The binder covered a surface of AmpR, an HTH-type transcriptional activator from Enterobacteriaceae, where helices lie alongside short strands and their connecting loops. Exposed leucines and a phenylalanine gave this surface hydrophobic patches, bordered by arginines and glutamates. The binder was an antibody Fv with heavy (HC) and light (LC) variable domains, and residues are numbered sequentially along each chain shown. All complexes were modelled, and every binding outcome is a prediction drawn from those models, not a measurement.

Target sequence: MSKRLPPLNALRVFDAAARHLSFTRAAEELFVTQAAVSHQIKSLEDFLGLKLFRRRNRSLLLTEEGQSYFLDIKEIFFAINRRDA

Starting design: VH: EVQLQESGAELVRPGTSVKMSCKAAGYTFSIYAMGWVKQRPGHGLEWIGDINLYNGKTNYNEKFKGKATLTADTSSSTAYMQLSSLTSEDSALYYCARGLISTPGLIDYWGQGTLVTVSA VL: DIVMTQSPASLSASVGETVTITCRASENIGIDLTWYQQKQGKSPQLLVYNADYLMEGVPSRFSGSGSGTQFSLKINSLQPEDFGSYYCQHYKKLPLTFGTGTKLEIK

Predicted starting complex, target first:
């Protein structure tokens, strides 16, 4: 019914990509291809209607929106892990 | 435009404390980390620690535990470092240094530095 | 602590030359390495992160390379504004540590 939740796999991909600032390194951590990481990030950005990363030449940086979203994601993951402890 | 404006130079006596500031502008302060780095001639650059500006958590280099205290005031977009029990070894240029929240050790902007001179 | 060692400690070169500065980590840091340029009397500026990602606005004559424990910064066709000090820094784990520095001097 509601379209408020992004795909959970995309959140896991974003967390890794934000920590490494490298789609290749995120792909290595997650045991997927770099293309799969890139697709998941684009899908997440389309869902949110905002850019989480800036790409320029060989660089990958978080936008301010990406930094803020990373904090939101960490709060969610922390709450889940605290309950399972 | 990102700006980090540090407080002015300090001339202080041994055994006293000094508190310096780093005022941020041009970006959202509370979604970053703020690091502090010491520079002395002949000693290069030494990382002192950082503070997560979102949750207030700090990390300190073991060498500076008990020497440096990092705080922040998000309402004024200002980070602070206090150095206690000053000695001549504390005479240095001190930089504030902005880090990403996801990778705080990736420093993308530096302040102009605060010169601290400790003399008898 | 991870010890970061740079070579050479100082280097004299002429405008138009190509130079390479190296940085060695005492343990594997993957690609978690930055390069900074510090001109005389100024604060450091980020040139490269993730070992080879060039910051926006940094001239393409700069390039970083390496992984693990061995890293390099190459500067093609030196310009007068490139003289100063260069530092590597890792961000693999705490504490963050900087390289010993390389001073690049004219001639």
């Amino acid at each position: 019914m509601s379209k408020r939740l992004p795909p959970l796999n995309a959140l896991r991909v974003f967390d890794a990509a934000a920590r490494h600032l490298s789609f290749t390194r995120a792909a290595e951590e997650l045991f997927v291809t770099q293309a799969a990481v890139s697709h998941q990030i684009k899908s997440l950005e389309d869902f949110l209607g905002l850019k989480l990363f800036r790409r320029r030449n060989r660089s990958l940086l978080l936008t301010e929106e990406g930094q803020s979203y990373f904090l939101d994601i960490k709060e969610i993951f922390f709450a889940i892990n605290r309950r399972d402890a | 435009e990102v700006q980090l404006q540090e407080s002015g130079a300090e001339l202080v006596r041994p055994g006293t404390s000094v508190k310096m500031s780093c005022k941020a502008a041009g970006y959202t302060f509370s979604i970053y980390a703020m690091g502090w780095v010491k520079q002395r001639p002949g000693h290069g650059l030494e990382w002192i620690g950082d503070i997560n500006l979102y949750n207030g958590k700090t990390n300190y280099n073991e060498k500076f535990k008990g020497k440096a205290t990092l705080t922040a005031d998000t309402s004024s977009s200002t980070a602070y470092m206090q150095l206690s029990s000053l000695t001549s070894e504390d005479s240095a240029l001190y930089y504030c240094a902005r880090g990403l929240i996801s990778t705080p050790g990736l420093i993308d902007y530096w302040g102009q530095g605060t010169l601290v001179t400790v003399s008898a | 602590d991870i010890v970061m060692t740079q070579s050479p400690a100082s280097l004299s070169a002429s405008v138009g030359e190509t130079v390479t500065i190296t940085c060695r980590a005492s343990e594997n840091i993957g690609i978690d390495l930055t390069w900074y340029q510090q001109k005389q009397g100024k604060s450091p500026q980020l040139l490269v992160y993730n070992a080879d990602y060039l910051m926006e606005g940094v001239p393409s004559r700069f390039s970083g390379s390496g992984s693990g424990t061995q890293f390099s910064l190459k500067i093609n066709s030196l310009q007068p504004e490139d003289f100063g000090s260069y530092y590597c820094q890792h961000y693999k784990k705490l504490p963050l540590t900087f390289g010993t520095g390389t001073k690049l001097e004219i001639k």

Initially, the HC lay along the target helix bearing Glu64, Gln67, Phe70 and Leu71, with CDR-H3 also reaching target Ala18 and Leu21. The LC covered the target's His20 to Arg25 segment and its Arg56 to Leu61 stretch. Each variant was built on, and compared with, the best design so far, termed the reference. The starting design was the first reference.

HC T103P + LC D32E had a negative predicted effect. In the reference, HC Thr103 in CDR-H3 grazed target Arg19 and Leu21, and LC Asp32 in CDR-L1 formed a salt bridge with target Arg25. The variant could not be placed reliably on the target. Proline may have constrained the loop, or the longer glutamate may have mispositioned the charge, but the effects could not be separated.

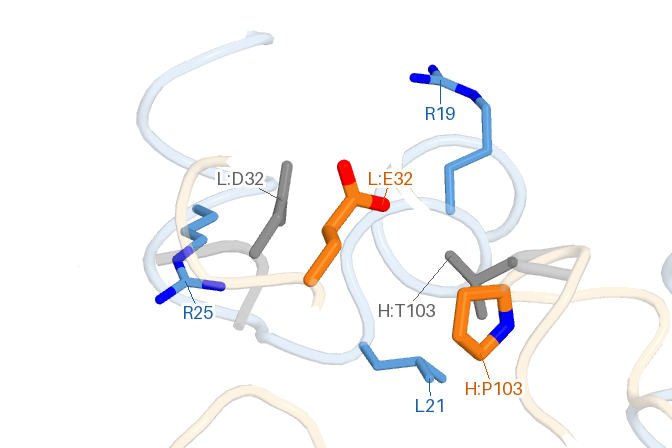
HC T103P + LC D32E near target Arg19, Leu21 and Arg25, with old side chains in gray, new ones in orange and target residues in blue. Only one of the repeated predictions is pictured each time, with dashes for its possible hydrogen bonds; the text goes by what most predictions agree on, which may be fewer bonds.

LC N50E was predicted to weaken binding greatly. LC Asn50 in CDR-L2 had hydrogen-bonded to the backbone of target His20 and Leu21, and the variant yielded no dependable model of the complex. Asparagine can both donate and accept hydrogen bonds, whereas a charged glutamate can only accept them, so the longer, acidic side chain was probably a poor match for this backbone.

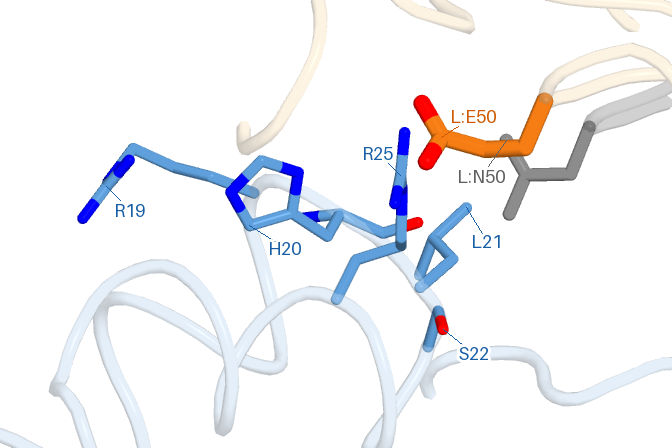
LC N50E beside target Arg19, His20, Leu21, Ser22 and Arg25.

HC T28I + HC T103S scored below the reference. In CDR-H1, HC Ile28 kept the backbone hydrogen bond to target Glu64 but replaced the threonine's side-chain bond with packing. HC Ser103 only brushed target Arg19 and no longer reached Leu21. Elsewhere, HC Tyr32 gained a hydrogen bond to target Gln67, while HC Leu100 lost its packing there. Removing either the hydroxyl beside the glutamate or the methyl group at HC 103 could have been responsible.

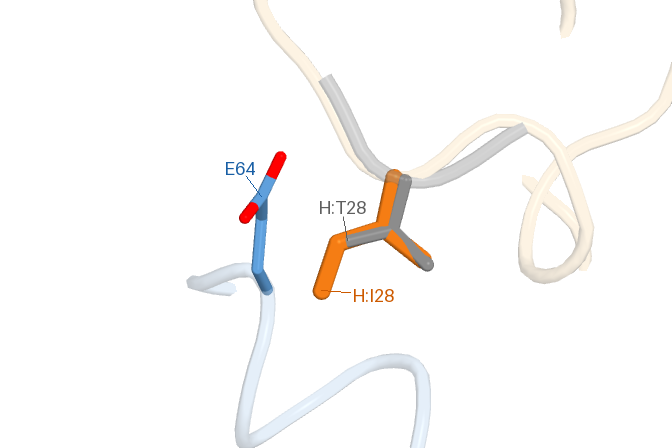
HC T28I beside target Glu64.

With LC Y49R, predicted binding was much weaker. The framework residue LC Tyr49 had rested against target Leu21, Ser59 and Leu61 while hydrogen-bonding to the backbone of target Leu60. No trustworthy binding geometry emerged for the arginine variant. A flexible, charged side chain was presumably a poor replacement for a ring lying between leucines.

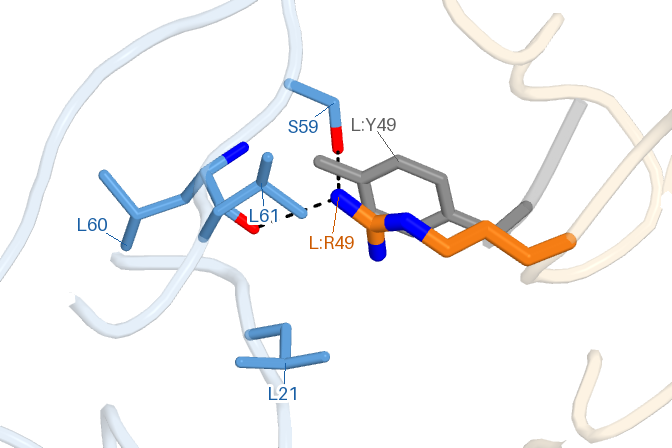
LC Y49R among target Leu21, Ser59, Leu60 and Leu61.

HC I101Y + LC M55V caused the modelled interface to deteriorate. HC Ile101 in CDR-H3 had contacted target Phe70 and Leu71, but the tyrosine retained only Leu71. In CDR-L2, LC Met55 had packed against target Leu61, whereas the shorter valine merely skimmed target Ser59. HC Ile31 also lost contact with target Glu64, and HC Leu100 with Gln67. Both substituted sites gave up hydrophobic packing, so either could have contributed.

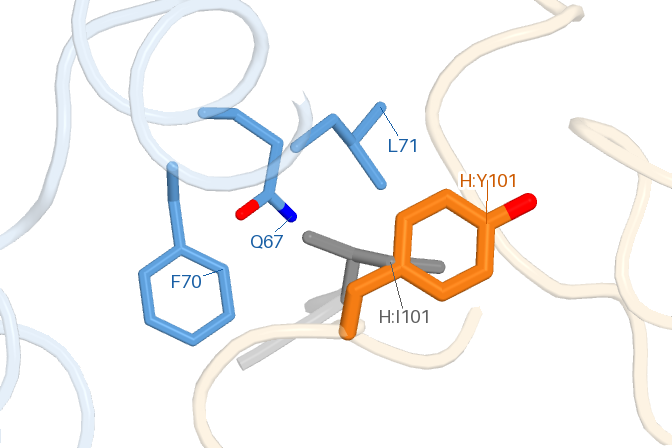
HC I101Y near target Gln67, Phe70 and Leu71.

For HC Y32H + HC S102V, the predicted effect was negative. HC His32 in CDR-H1 preserved the tyrosine's packing against target Gln67 and added a hydrogen bond to it. In CDR-H3, HC Ser102 had hydrogen-bonded to the backbone of target Ala18 and touched Ala18 and Phe70. Valine, lacking a hydroxyl, lay against target Leu62 and Phe70 instead. HC Ile31 and Leu100 both lost packing on target Gln67. The missing serine bond was a plausible cause, although this pair did not isolate it.

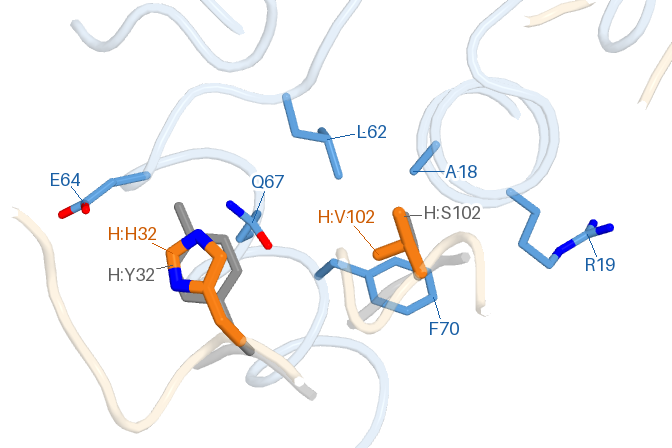
HC Y32H + HC S102V with target Ala18, Arg19, Leu62, Glu64, Gln67 and Phe70.

HC T103V + LC I31L was predicted to strengthen binding substantially and became the reference. HC Val103 packed against target Arg19 and Leu21, which threonine had only grazed. Valine has nearly the same shape, with a methyl in place of the hydroxyl, and probably suited the leucine and the aliphatic part of the arginine. LC Leu31 in CDR-L1 maintained packing on target Arg25.

Nearby, LC Asn50 gained a hydrogen bond to target Arg25 and LC Leu54 gained packing on target Arg58, while contacts of HC Leu100 with target Gln67 and LC Tyr53 with target Ser59 disappeared. Neither substitution was tested alone, so the credit belonged to the pair.

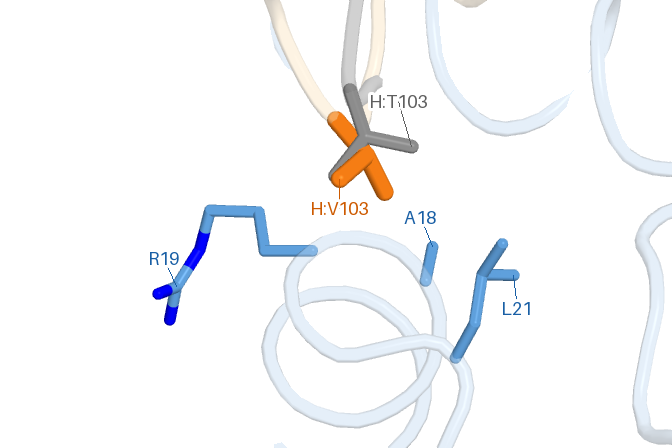
HC T103V beside target Ala18, Arg19 and Leu21.

LC G30S left predicted binding essentially unchanged and was not retained. LC Gly30 in CDR-L1 had no persistent target contact, and serine made only a glancing one with target Arg25. LC Leu54 lost its packing against target Arg58. This peripheral position seemed to tolerate a small side chain without benefiting from it.

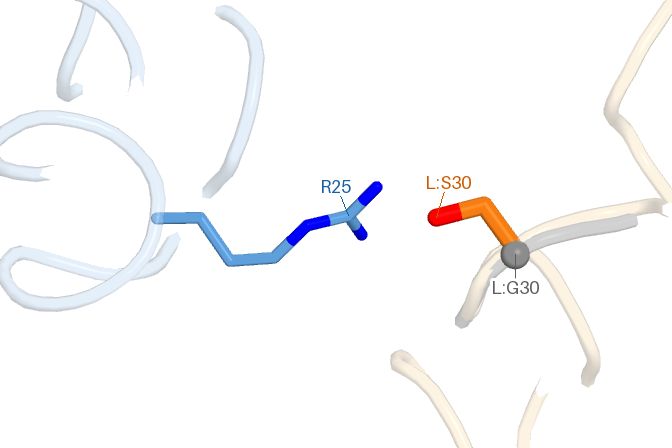
LC G30S near target Arg25.

LC Y49R, now made on the updated reference, scored far below it. This time the contacts could be examined: LC Arg49 hydrogen-bonded to the backbone of target Leu21 and Leu60 and still touched Leu21, but the tyrosine's packing on Ser59 and Leu61 was gone. LC Asn50 lost its bond to the target Leu21 backbone, while LC Glu56 gained a backbone hydrogen bond with target Ser59. The new polar contacts apparently could not compensate for losing the ring and disturbing the neighbouring asparagine.

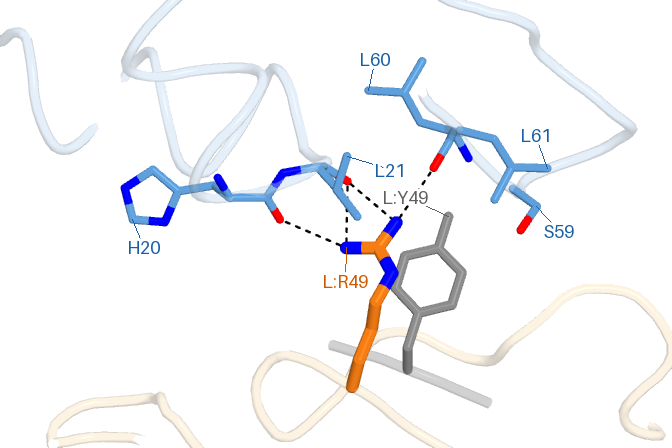
LC Y49R with target His20, Leu21, Ser59, Leu60 and Leu61.

LC Y49E had a strongly negative predicted effect. The tyrosine had joined target Leu21, Ser59, Leu60 and Leu61, and with glutamate the binder's placement became uncertain. Since both charges fared badly, the site probably needed the tyrosine's broad, uncharged surface, despite the arginines on this face of the target.

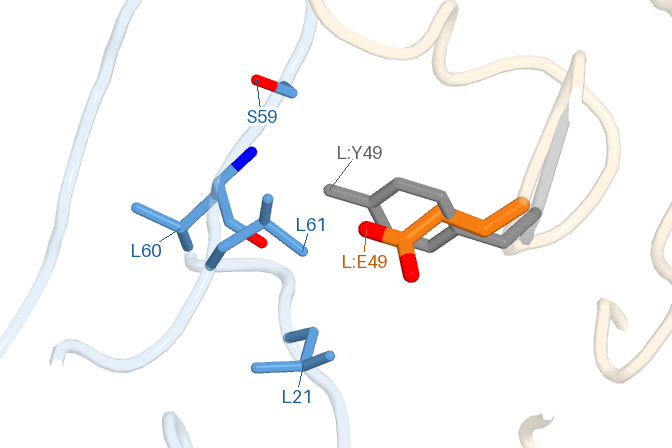
LC Y49E, laid onto the reference pose, with target Leu21, Ser59, Leu60 and Leu61.

With HC A33L, the modelled interface improved, and the variant became the reference. Neither alanine nor leucine at this CDR-H1 position made lasting contact with the target. LC Tyr53 regained packing on target Ser59, LC Leu54 gained a backbone hydrogen bond with the same residue, and HC Ile31 lost contact with target Glu64. The larger side chain may have adjusted packing within the antibody, but the contacts did not establish a mechanism.

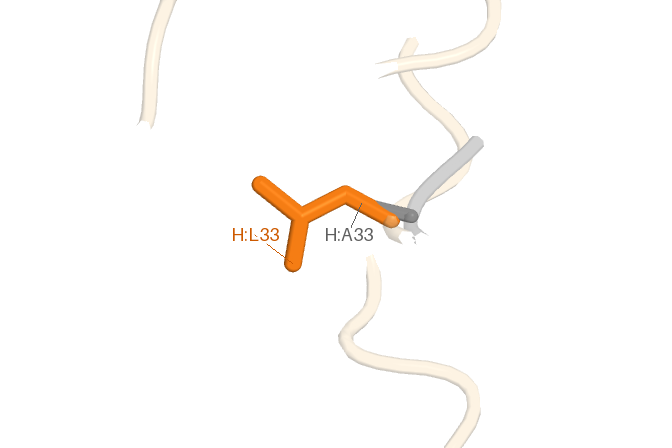
HC A33L, with no target residue close enough to be drawn.

HC Y27V scored about level with the reference and was not carried forward. Both tyrosine and valine at this CDR-H1 position lay at the fringe of target Glu64. HC Ile31 recovered packing on that glutamate, and HC Tyr32 gained hydrogen bonds to target Glu64 and Gln67, yet these additions brought no clear predicted benefit.

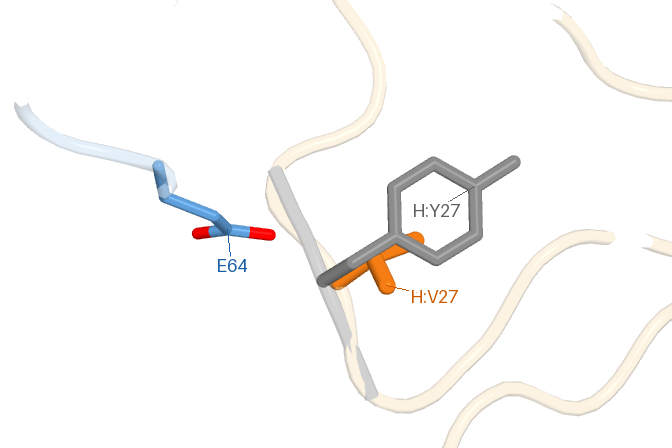
HC Y27V near target Glu64.

HC S102L made predicted binding much weaker. Leucine packed against target Leu62, Gln67 and Phe70 but lost the serine's packing and hydrogen bond at Ala18. HC Tyr54 also lost a hydrogen bond to target Glu75, and LC Leu54 lost its backbone bonds with target Arg58 and Ser59. New contacts from HC Ile31 and Tyr32 to target Glu64 did not compensate. Together with the earlier valine variant, this single substitution suggested that a small hydrogen-bonding side chain mattered more here than added hydrophobic bulk.

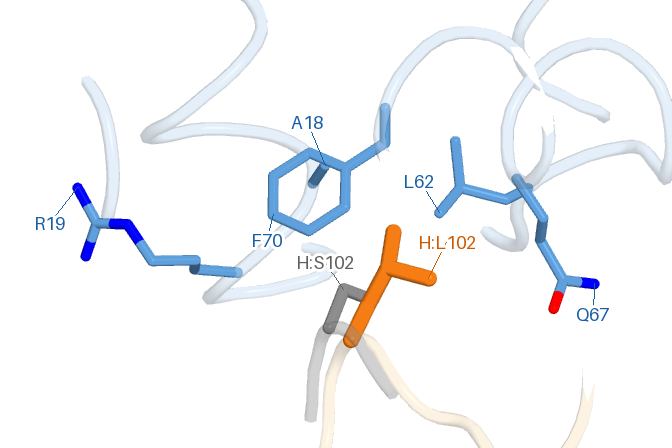
HC S102L among target Ala18, Arg19, Leu62, Gln67 and Phe70.

LC L54F had a positive predicted effect and became the reference. In CDR-L2, phenylalanine retained the leucine's backbone-to-backbone hydrogen bond with target Arg58 and added packing against that residue, although the bond with Ser59 was lost. An aromatic face can lie favorably along an arginine, which may explain the gain. LC Val58 also acquired a backbone hydrogen bond with target Arg58, LC Tyr53 reached target Leu60, and HC Ile31 reached target Ser68, while LC Tyr49 lost contact with target Ser59.

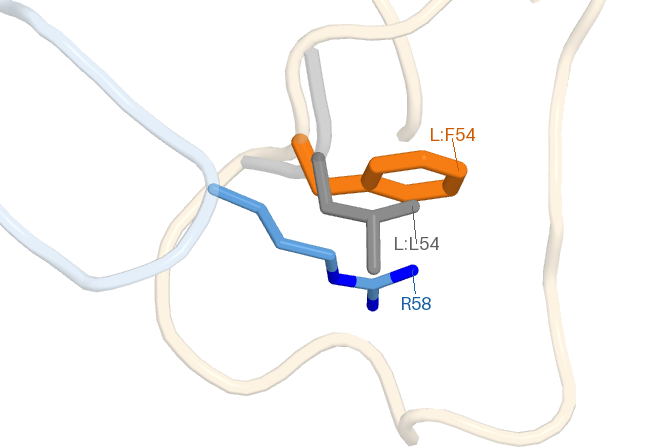
LC L54F beside target Arg58.

HC Y32A + LC F54W was predicted to weaken binding. Alanine removed the packing of HC Tyr32 against target Gln67. LC Trp54 preserved the phenylalanine's interactions with target Arg58 and restored the backbone bond with Ser59. Elsewhere, LC Asp52 gained a salt bridge to target Arg58, but LC Val58 lost its bond there and LC Glu56 lost packing on target Arg56. HC Ile31 shifted from target Ser68 to Glu64, and HC Leu100 regained Gln67. The missing tyrosine offered a simple explanation, though a cost from the bulkier tryptophan could not be excluded.

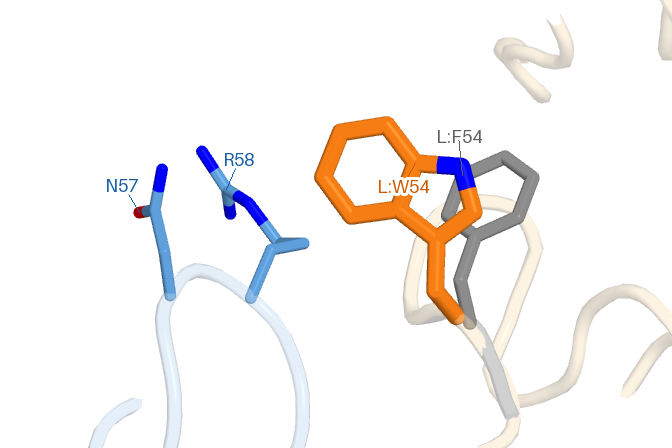
LC F54W near target Asn57 and Arg58.

HC S102R + LC Y49E scored far below the reference. The pair removed both the serine that bonded to target Ala18 and the tyrosine that spanned target Leu21, Leu60 and Leu61, and modelling gave no reliable arrangement of the complex. LC Y49E alone had already been strongly unfavorable, so the arginine's contribution remained unknown.

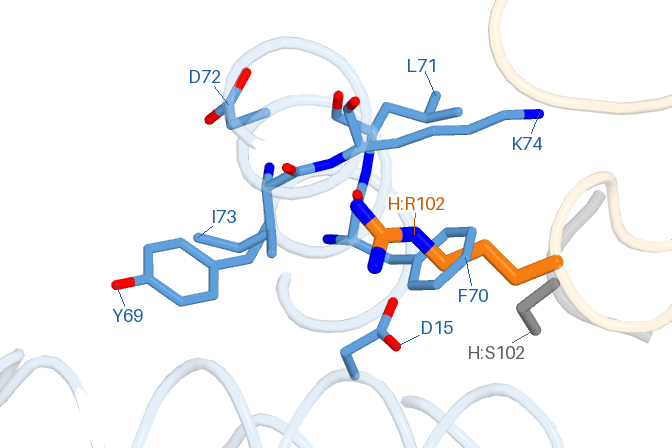
HC S102R, laid onto the reference pose, near target Asp15, Phe70, Leu71 and Lys74.

The best design overall carried HC A33L + HC T103V + LC I31L + LC L54F. Its predicted binding was much stronger than that of the starting design, and its interface was modelled with confidence.

Final design: VH: EVQLQESGAELVRPGTSVKMSCKAAGYTFSIYLMGWVKQRPGHGLEWIGDINLYNGKTNYNEKFKGKATLTADTSSSTAYMQLSSLTSEDSALYYCARGLISVPGLIDYWGQGTLVTVSA VL: DIVMTQSPASLSASVGETVTITCRASENIGLDLTWYQQKQGKSPQLLVYNADYFMEGVPSRFSGSGSGTQFSLKINSLQPEDFGSYYCQHYKKLPLTFGTGTKLEIK

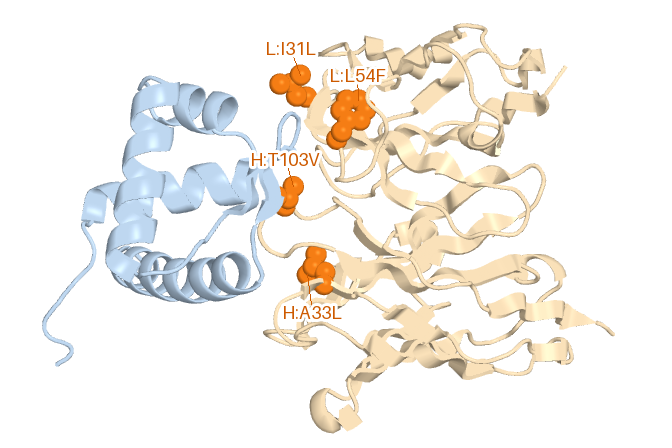
The final complex, with the target in pale blue, the binder in pale orange and side chains that differ from the start as orange spheres.

For this target, the predictions favored precise hydrogen bonds to exposed backbone, surrounded by close hydrophobic packing. The clearest preferences were for tyrosine at LC 49, covering target Leu21 and Leu61; a neutral amide at LC 50, bonding to the target His20 and Leu21 backbone; and a small hydroxyl side chain at HC 102, bonding to target Ala18. Phenylalanine at LC 54 was favored against target Arg58, as was leucine at HC 33, apparently indirectly. Valine at HC 103, against target Arg19 and Leu21, was favored jointly with leucine at LC 31, against target Arg25.

Paired substitutions gave more tentative support for keeping HC Thr28 at target Glu64, HC Tyr32 at Gln67, HC Ile101 at Leu71, LC Met55 at Leu61 and the acidic LC Asp32 at Arg25. HC Ile31 along the target helix and LC Glu56, paired with target Arg54 and Arg56, also contributed contacts but were never varied. The predictions argued against either charge at LC 49, glutamate at LC 50 and hydrophobic bulk at HC 102, and against trading these well-fitted interactions for additional contacts elsewhere.